# Reading a nanobody interface, one swap at a time

The target is a DUF4253 domain-containing protein from Streptomyces, possibly just one domain of it: MNHEELMNQIEDAATEVKWELRFEGEGPEADAIDLVVSLLHARLTDPRAGMADVAARQGTNIDEMRTWWHWGW

The starting binder is a 120-residue nanobody: QVQLQESGGGLVQPGGSLRLSCAASGLTQRAYILSWYRQAPGKERELVATTLSTSDKTQYADSVKGRFTISRDNAKNTVSLQMNSLKPEDTAVYYCNLYFIEGAGEYDYWGQGTQVTVSS

Predicted complex (target, then binder):
Amino acid sequence: MNHEELMNQIEDAATEVKWELRFEGEGPEADAIDLVVSLLHARLTDPRAGMADVAARQGTNIDEMRTWWHWGW
Amino acid sequence: QVQLQESGGGLVQPGGSLRLSCAASGLTQRAYILSWYRQAPGKERELVATTLSTSDKTQYADSVKGRFTISRDNAKNTVSLQMNSLKPEDTAVYYCNLYFIEGAGEYDYWGQGTQVTVSS
């Protein structure tokens, strides 16, 4: 599977999950989906990318991002 | 660039029906969310009905279940809202909304809105 095909699958899946959450509005579950999508896209470009790289793109740091996750991420 | 145009609003008596339509242009994505929102004067905009482009699945606000039906025509890139058994509480500006993810970005597009007035 080339990167374009994988990226399309990530986008389709993320859109479906966002739809499932549509009536829940913005919240930790929706934020979690955004972070997972961001990490997957970062790793398509750099397999060594981690949550620190995602946090830098979001204008924050990894400790602040951990407080966003209700399951102790 | 994505553009959305709503139509079909108007004045109707309680118990009547209206059908809203939204035409999308400039859309190239396969997976996207089409939704109808409404906003009454002095109130926050609320989600009314939503559908996913890649399935037949739909979701509705509790206040409209059984009365409103969202449908789409992928060949024409349109979404419609059939509104039956209308009540004065349904009076609002109705907005078409399109959402999709592309790369790491999220994109939200809104139409200009169409007025629905339910009054004796």
């Amino acid at each position: 599977m080339n990167h374009e095909e994988l990226m399309n699958q990530i986008e389709d899946a993320a859109t479906e999950v966002k739809w499932e959450l549509r009536f829940e509005g913005e919240g930790p579950e929706a934020d979690a989906i955004d972070l997972v999508v961001s990490l997957l896209h970062a790793r398509l470009t750099d397999p060594r990318a981690g949550m620190a790289d995602v946090a830098a793109r979001q204008g924050t740091n990894i400790d602040e991002m951990r407080t966003w996750w209700h399951w102790g991420w | 660039q994505v553009q959305l145009q709503e139509s079909g609003g108007g004045l109707v008596q309680p118990g009547g029906s209206l059908r809203l339509s939204c035409a999308a242009s400039g859309l190239t994505q396969r997976a996207y969310i089409l939704s109808w929102y409404r906003q009454a004067p002095g109130k926050e905009r609320e989600l009314v009905a939503t559908t996913l482009s890649t399935s037949d699945k739909t979701q509705y606000a509790d206040s409209v279940k059984g009365r409103f039906t969202i449908s789409r025509d992928n060949a024409k890139n349109t979404v419609s809202l059939q509104m039956n058994s209308l009540k004065p509480e349904d009076t609002a500006v109705y907005y078409c909304n399109l959402y999709f993810i592309e790369g790491a970005g999220e994109y939200d597009y809104w139409g200009q809105g169409t007025q629905v007035t339910v009054s004796s």

The site is helical. On the target, acidic E11, D12, E16 and E20 lie among basic K18 and R22 and aromatic W19 and F23, with D34 and H41 nearby. The binder meets this surface with all three CDR loops and framework residues L47 and A61. Numbering is sequential along each chain and follows no antibody scheme.

All structures and effects described here come from computer prediction, and none is measured. Each candidate is compared with the baseline, the best design so far.

## CDR3 and CDR1 against the helices

The first candidate carries I101V and G103K in CDR3, where I101 rests on target A14 and the G103 backbone hydrogen-bonds to target E11. With these swaps, predicted affinity falls. The binder cannot be placed reliably, so new contacts are unknown and neither swap can be singled out.

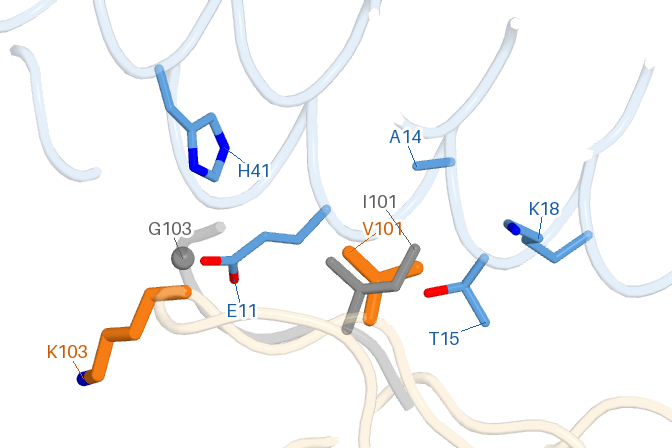
I101V and G103K overlaid on the baseline pose, with old side chains gray, new ones orange, and target residues including E11, A14 and H41 blue. These views use one predicted model apiece and draw its polar contacts as dashes; the text goes by what most predictions agree on, which may be fewer bonds.

S35D changes a CDR1 serine that only grazes target R22. Should it be made, recognition is expected to continue about unaltered. The aspartate forms a salt bridge with that arginine, but the cost of stripping water from both charges may cancel the benefit.

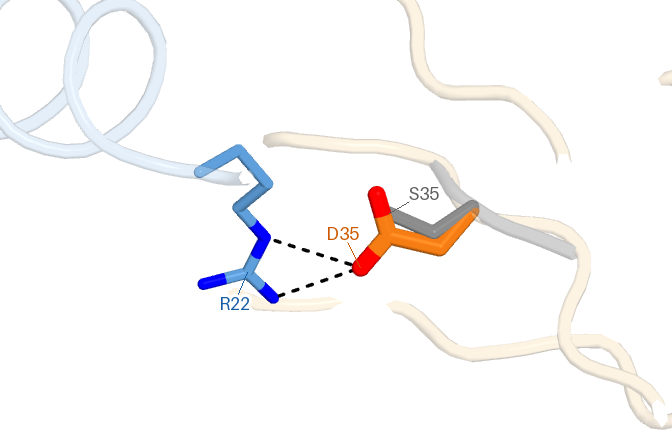
S35D beside target R22.

E106Y replaces a CDR3 glutamate that pairs with target K18 but sits near the like charge of target D34. Binding is predicted to be essentially unchanged. The tyrosine lies against target D34, which also gains a hydrogen bond from binder Y99, while binder positions 101 and 103 lose their contacts. Gains and losses appear to balance.

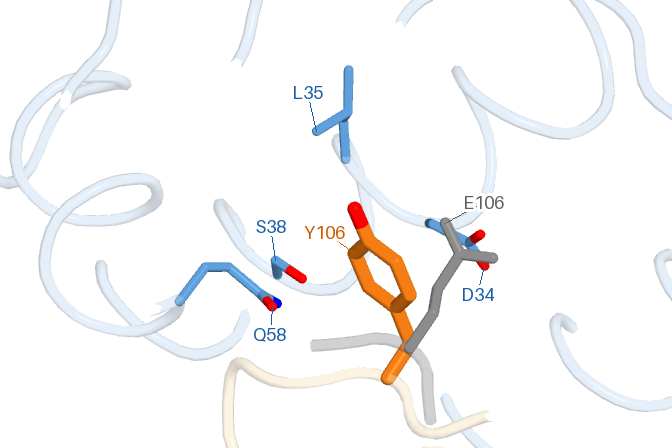
E106Y near target D34, L35 and S38, with the old binder overlaid on the new pose.

A31Y and I33D alter CDR1, where A31 touches target D12 and T15, and I33 nestles among target T15, K18, W19 and R22. With this pair, predicted affinity falls sharply, and no trustworthy pose emerges. Burying a charge at 33 could be costly, as could crowding at 31.

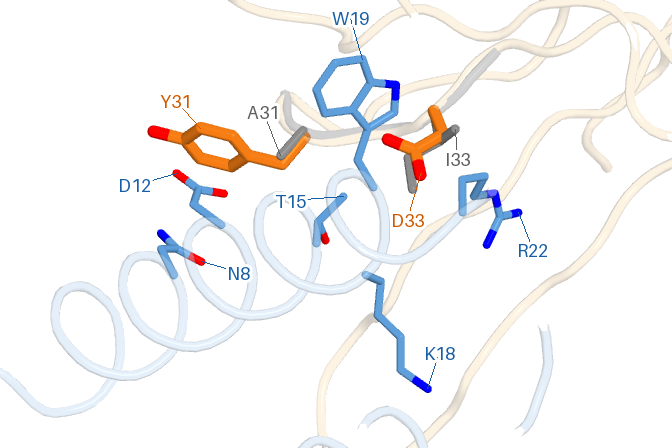
A31Y and I33D overlaid on the baseline pose, near target D12, T15, K18, W19 and R22.

E102S shortens a CDR3 residue that just brushes target E11. Recognition is predicted to stay about the same. Serine makes equally little contact, although binder T54 gains a hydrogen bond to target E16. Merely removing this negative charge seems to achieve little.

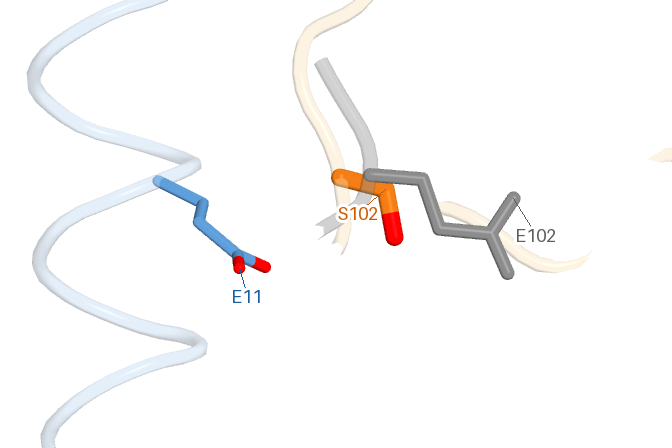
E102S beside target E11.

## Around target K18 and the acidic patch

Y99D and I101Y change two CDR3 residues: Y99 lies against target K18 and R22, and I101 against target A14. Modelled binding comes out roughly level with the baseline. D99 forms a salt bridge with target R22, while Y101 spreads over target E11, A14, T15, K18 and V37 and hydrogen-bonds to K18 and D34. The new ring may simply compensate for the one removed.

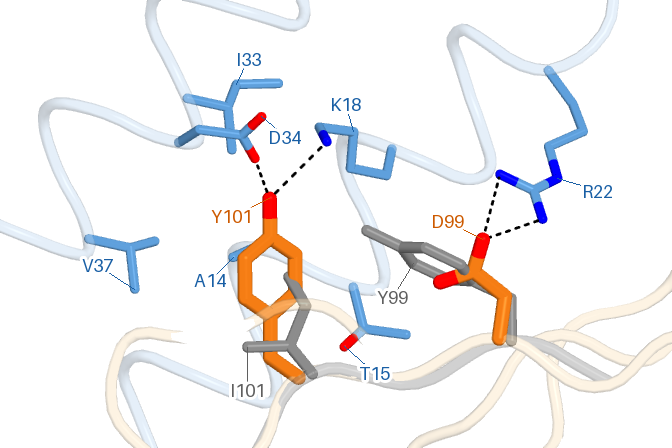
Y99D and I101Y among target A14, T15, K18, R22, D34 and V37.

I33T puts a smaller, polar residue into the cluster around target W19, and E106V removes the binder's salt bridge to target K18. With both, predicted affinity falls, and the pose is uncertain. That bridge was dispensable in E106Y, which casts suspicion on position 33 without isolating it.

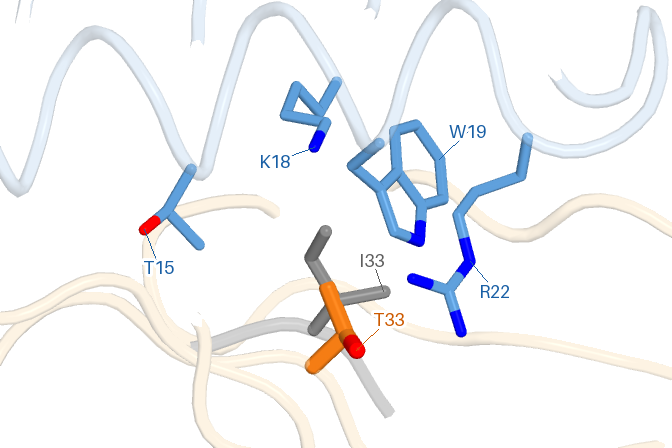
I33T among target T15, K18, W19 and R22.

I101N makes the residue resting on target A14 polar. Should this swap be made, recognition is expected to hold roughly steady. Asparagine keeps that contact and adds hydrogen bonds to target T15, while binder I33 loses touch with target K18. Position 101 apparently need not be hydrophobic.

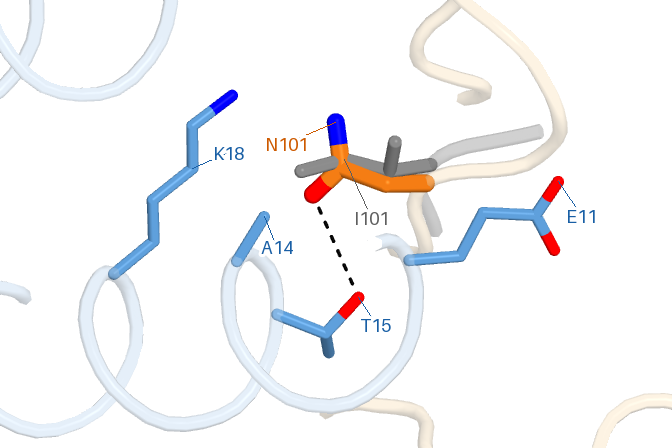
I101N near target E11, A14, T15 and K18.

R30Y replaces the CDR1 arginine that forms a salt bridge with target D12. Binding is predicted to weaken. There is no dependable pose to inspect, but this lone swap suggests that a positive charge at 30 helps hold the loop against the acidic patch.

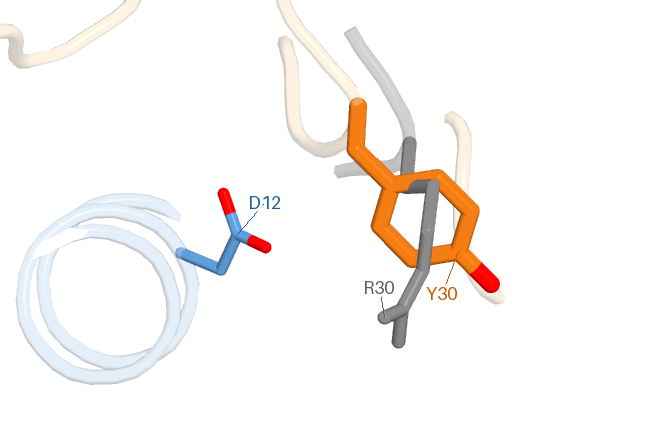
R30Y beside target D12.

E102R and E106R reverse two CDR3 charges. E102 grazes target E11, while E106 sits between the attraction of target K18 and the repulsion of target D34. With these swaps, predicted affinity rises, and the candidate becomes the baseline.

R102 forms salt bridges with target E11 and D12 and hydrogen bonds with target N8. R106 pairs with target D34, though it now has a like charge nearby in target K18. Binder R30 and T54 also engage target E16. Better charge matching is the likely reason, with the credit belonging to the pair.

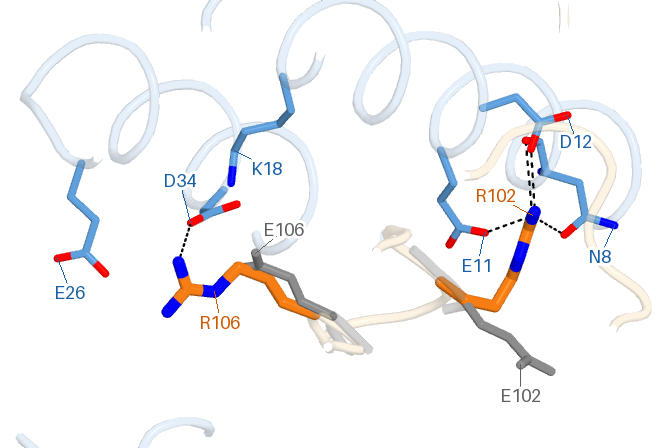
E102R and E106R near target N8, E11, D12, K18 and D34.

## CDR2 and its neighboring loops

L52R changes a CDR2 leucine lying on target E16 and W19, and F100G removes a CDR3 ring that hardly meets target T15. Should both be made, recognition is expected to deteriorate severely. The complex cannot be modelled with confidence. Arginine may cover the tryptophan poorly, or glycine may leave CDR3 too flexible.

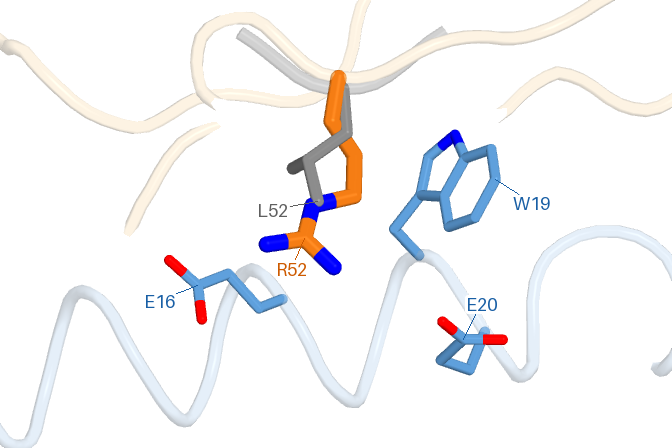
L52R overlaid on the baseline pose, near target E16, W19 and E20.

A31K and T58L change an alanine touching target D12 and T15 and a CDR2 threonine at the fringe of target W19. Predicted binding is about unchanged. L58 stays peripheral, and K31 forms a salt bridge with target E16 as binder R30 and T54 lose their bonds to it. The glutamate seems just to exchange partners.

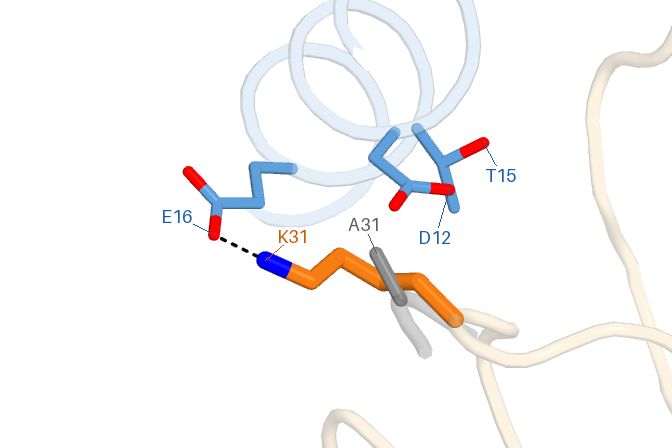
A31K near target D12, T15 and E16.

A104V and R106Y alter CDR3, where A104 leans on target H41 and R106 pairs with target D34. With these swaps, predicted affinity stays about where it was. V104 keeps the histidine contact and the binder's G103 backbone gains a hydrogen bond to it, while Y106 finds no stable partner. The salt bridge at 106 therefore looks replaceable, hinting that R102 mattered more in the earlier gain.

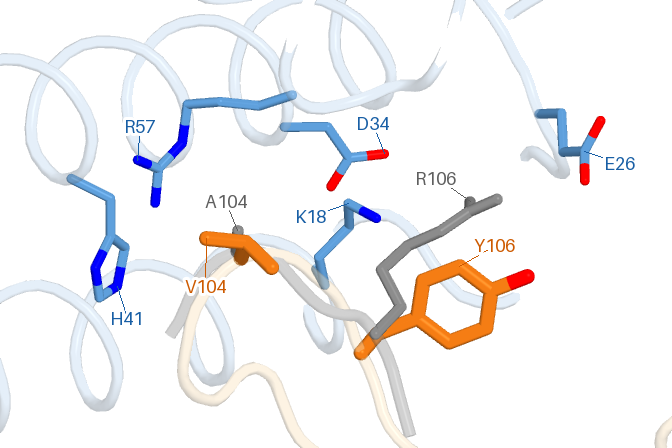
A104V and R106Y near target K18, D34 and H41.

K57R changes a CDR2 lysine that lies on target W19 and forms a salt bridge with target E20. Should it be made, recognition is predicted to improve, so R57 joins the baseline. Arginine has the same partners, and the contacts alone do not explain the gain. Its flat guanidinium group may fit better between a ring and a carboxylate.

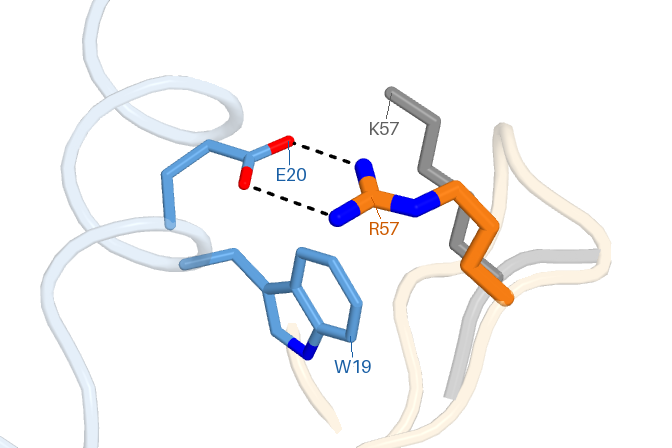
K57R beside target W19 and E20.

I33V trims one carbon from the CDR1 residue lying among target T15, K18, W19 and R22. Binding is predicted to be far weaker. Of those partners, valine keeps only W19. Binder L47 and T50 lose target R22, and binder Q59 loses its hydrogen bond to the target backbone. Binder L47 and Y99 now reach target E24, suggesting that the interface shifts without isoleucine's full bulk. This fits the losses in both earlier candidates that changed position 33.

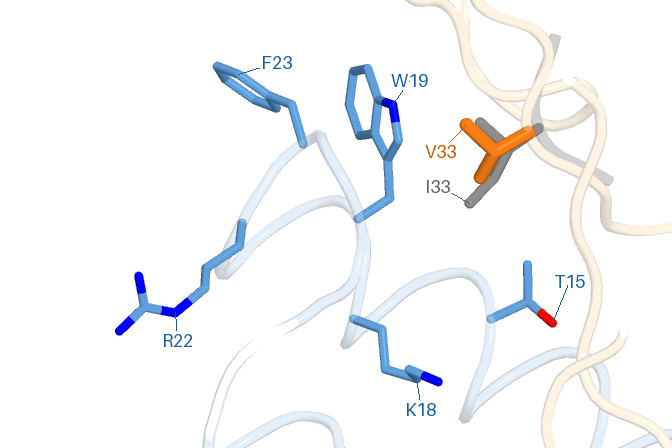
I33V among target T15, K18, W19, R22 and F23.

Y32F in CDR1 and T51L in CDR2 replace residues that only skim target T15 and W19, respectively. With them, predicted affinity barely moves. Both new side chains remain marginal, so the lost hydroxyl groups probably contributed little.

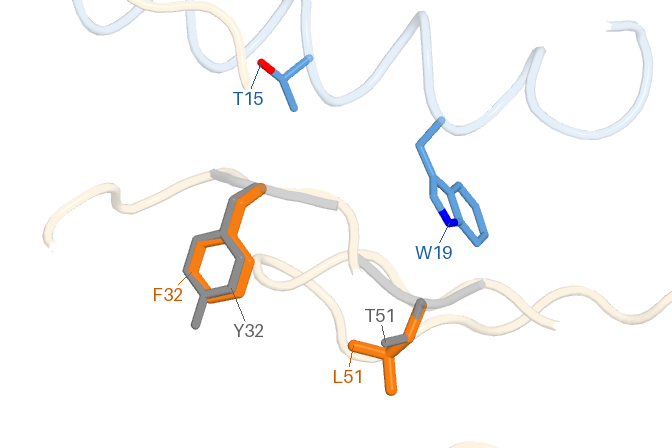
Y32F and T51L near target T15 and W19.

## The CDR3 tip and the aromatic face

T58I changes the threonine at the edge of target W19, and G103H adds a side chain where the binder's backbone bonds to target E11. Should both be made, recognition is expected to improve, and both enter the baseline. I58 remains peripheral and H103 keeps the backbone bond, while binder R106 is no longer close to target K18. Eased repulsion may help, but the contacts do not clearly explain the gain or assign it to either swap.

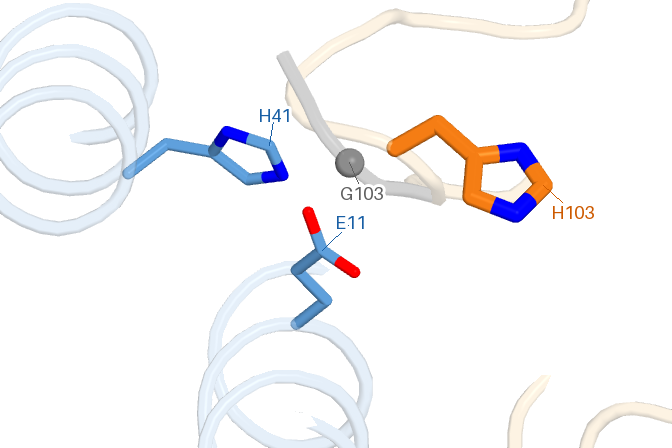
G103H near target E11 and H41.

R57M removes the charge from the residue spanning target W19 and E20, and H103Y enlarges the one whose backbone bonds to target E11. Predicted binding is much weaker, with no reliable pose. Methionine cannot form the salt bridge, which is a plausible cause, although tyrosine may also fit badly.

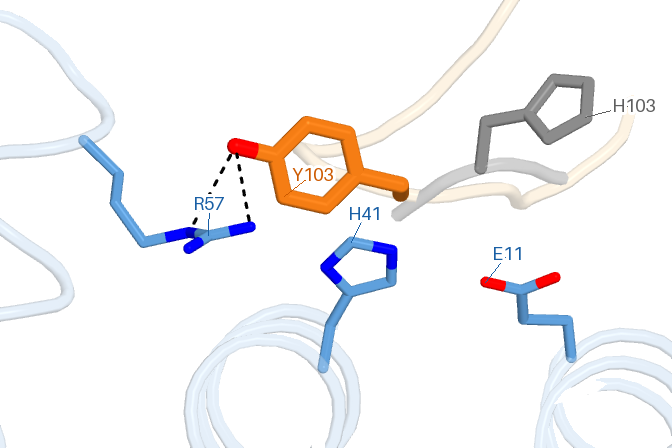
H103Y near target E11 and H41.

T50Y and Q59M alter CDR2. T50 hydrogen-bonds to target W19 and touches target R22, while Q59 bonds to the backbone of that tryptophan and lies against target F23. With these swaps, predicted affinity drops steeply, and the binder's position becomes uncertain. Tyrosine may be too large here, and methionine cannot reproduce glutamine's hydrogen bond.

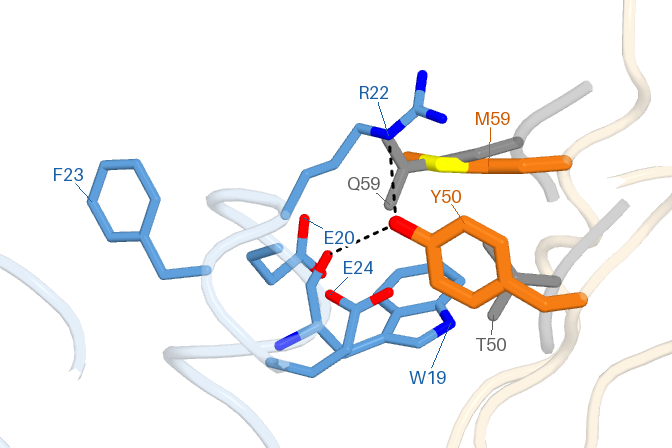
T50Y and Q59M among target W19, E20, R22 and F23.

## What this target wants

The best design carries K57R, T58I, E102R, G103H and E106R: QVQLQESGGGLVQPGGSLRLSCAASGLTQRAYILSWYRQAPGKERELVATTLSTSDRIQYADSVKGRFTISRDNAKNTVSLQMNSLKPEDTAVYYCNLYFIRHAGRYDYWGQGTQVTVSS

It is predicted to bind far better than the starting nanobody, though its modelled interface is only moderately confident.

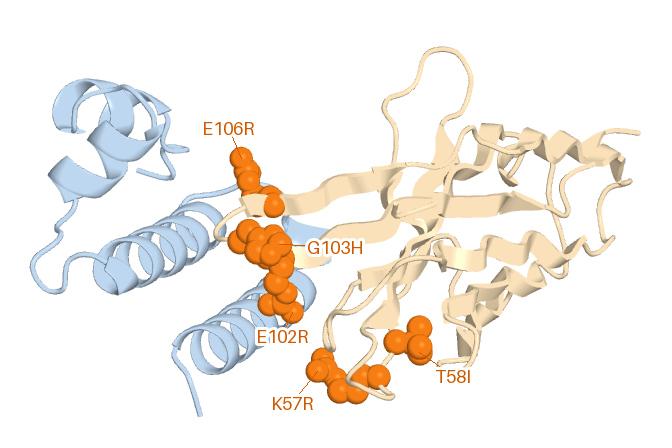
The final complex, with the target pale blue, the binder pale orange, and side chains that differ from the start as orange spheres.

The predictions favor a close fit around target W19, R22 and F23. Binder I33 has the clearest support, since even valine falls far short. The fit is completed by nonpolar L47, L52 and A61, aromatic Y99, and hydrogen-bonding T50 and Q59, although none of these is tested alone.

Around that core, the predictions favor arginines facing the target's acids: binder R30 at target E16, R57 at E20, and R102 at E11 and D12. Binder R106 pairs with target D34 but seems less essential. I58 and H103 are favored as a pair, while positions 32, 35, 51 and 101 tolerate some change.

The swaps to avoid, by these predictions, are those that shrink I33 or make it polar, remove the positive charge at 30 or probably 57, or disturb the close-fitting CDR2 residues around target W19. An added salt bridge is not enough in itself, especially if it displaces an existing one.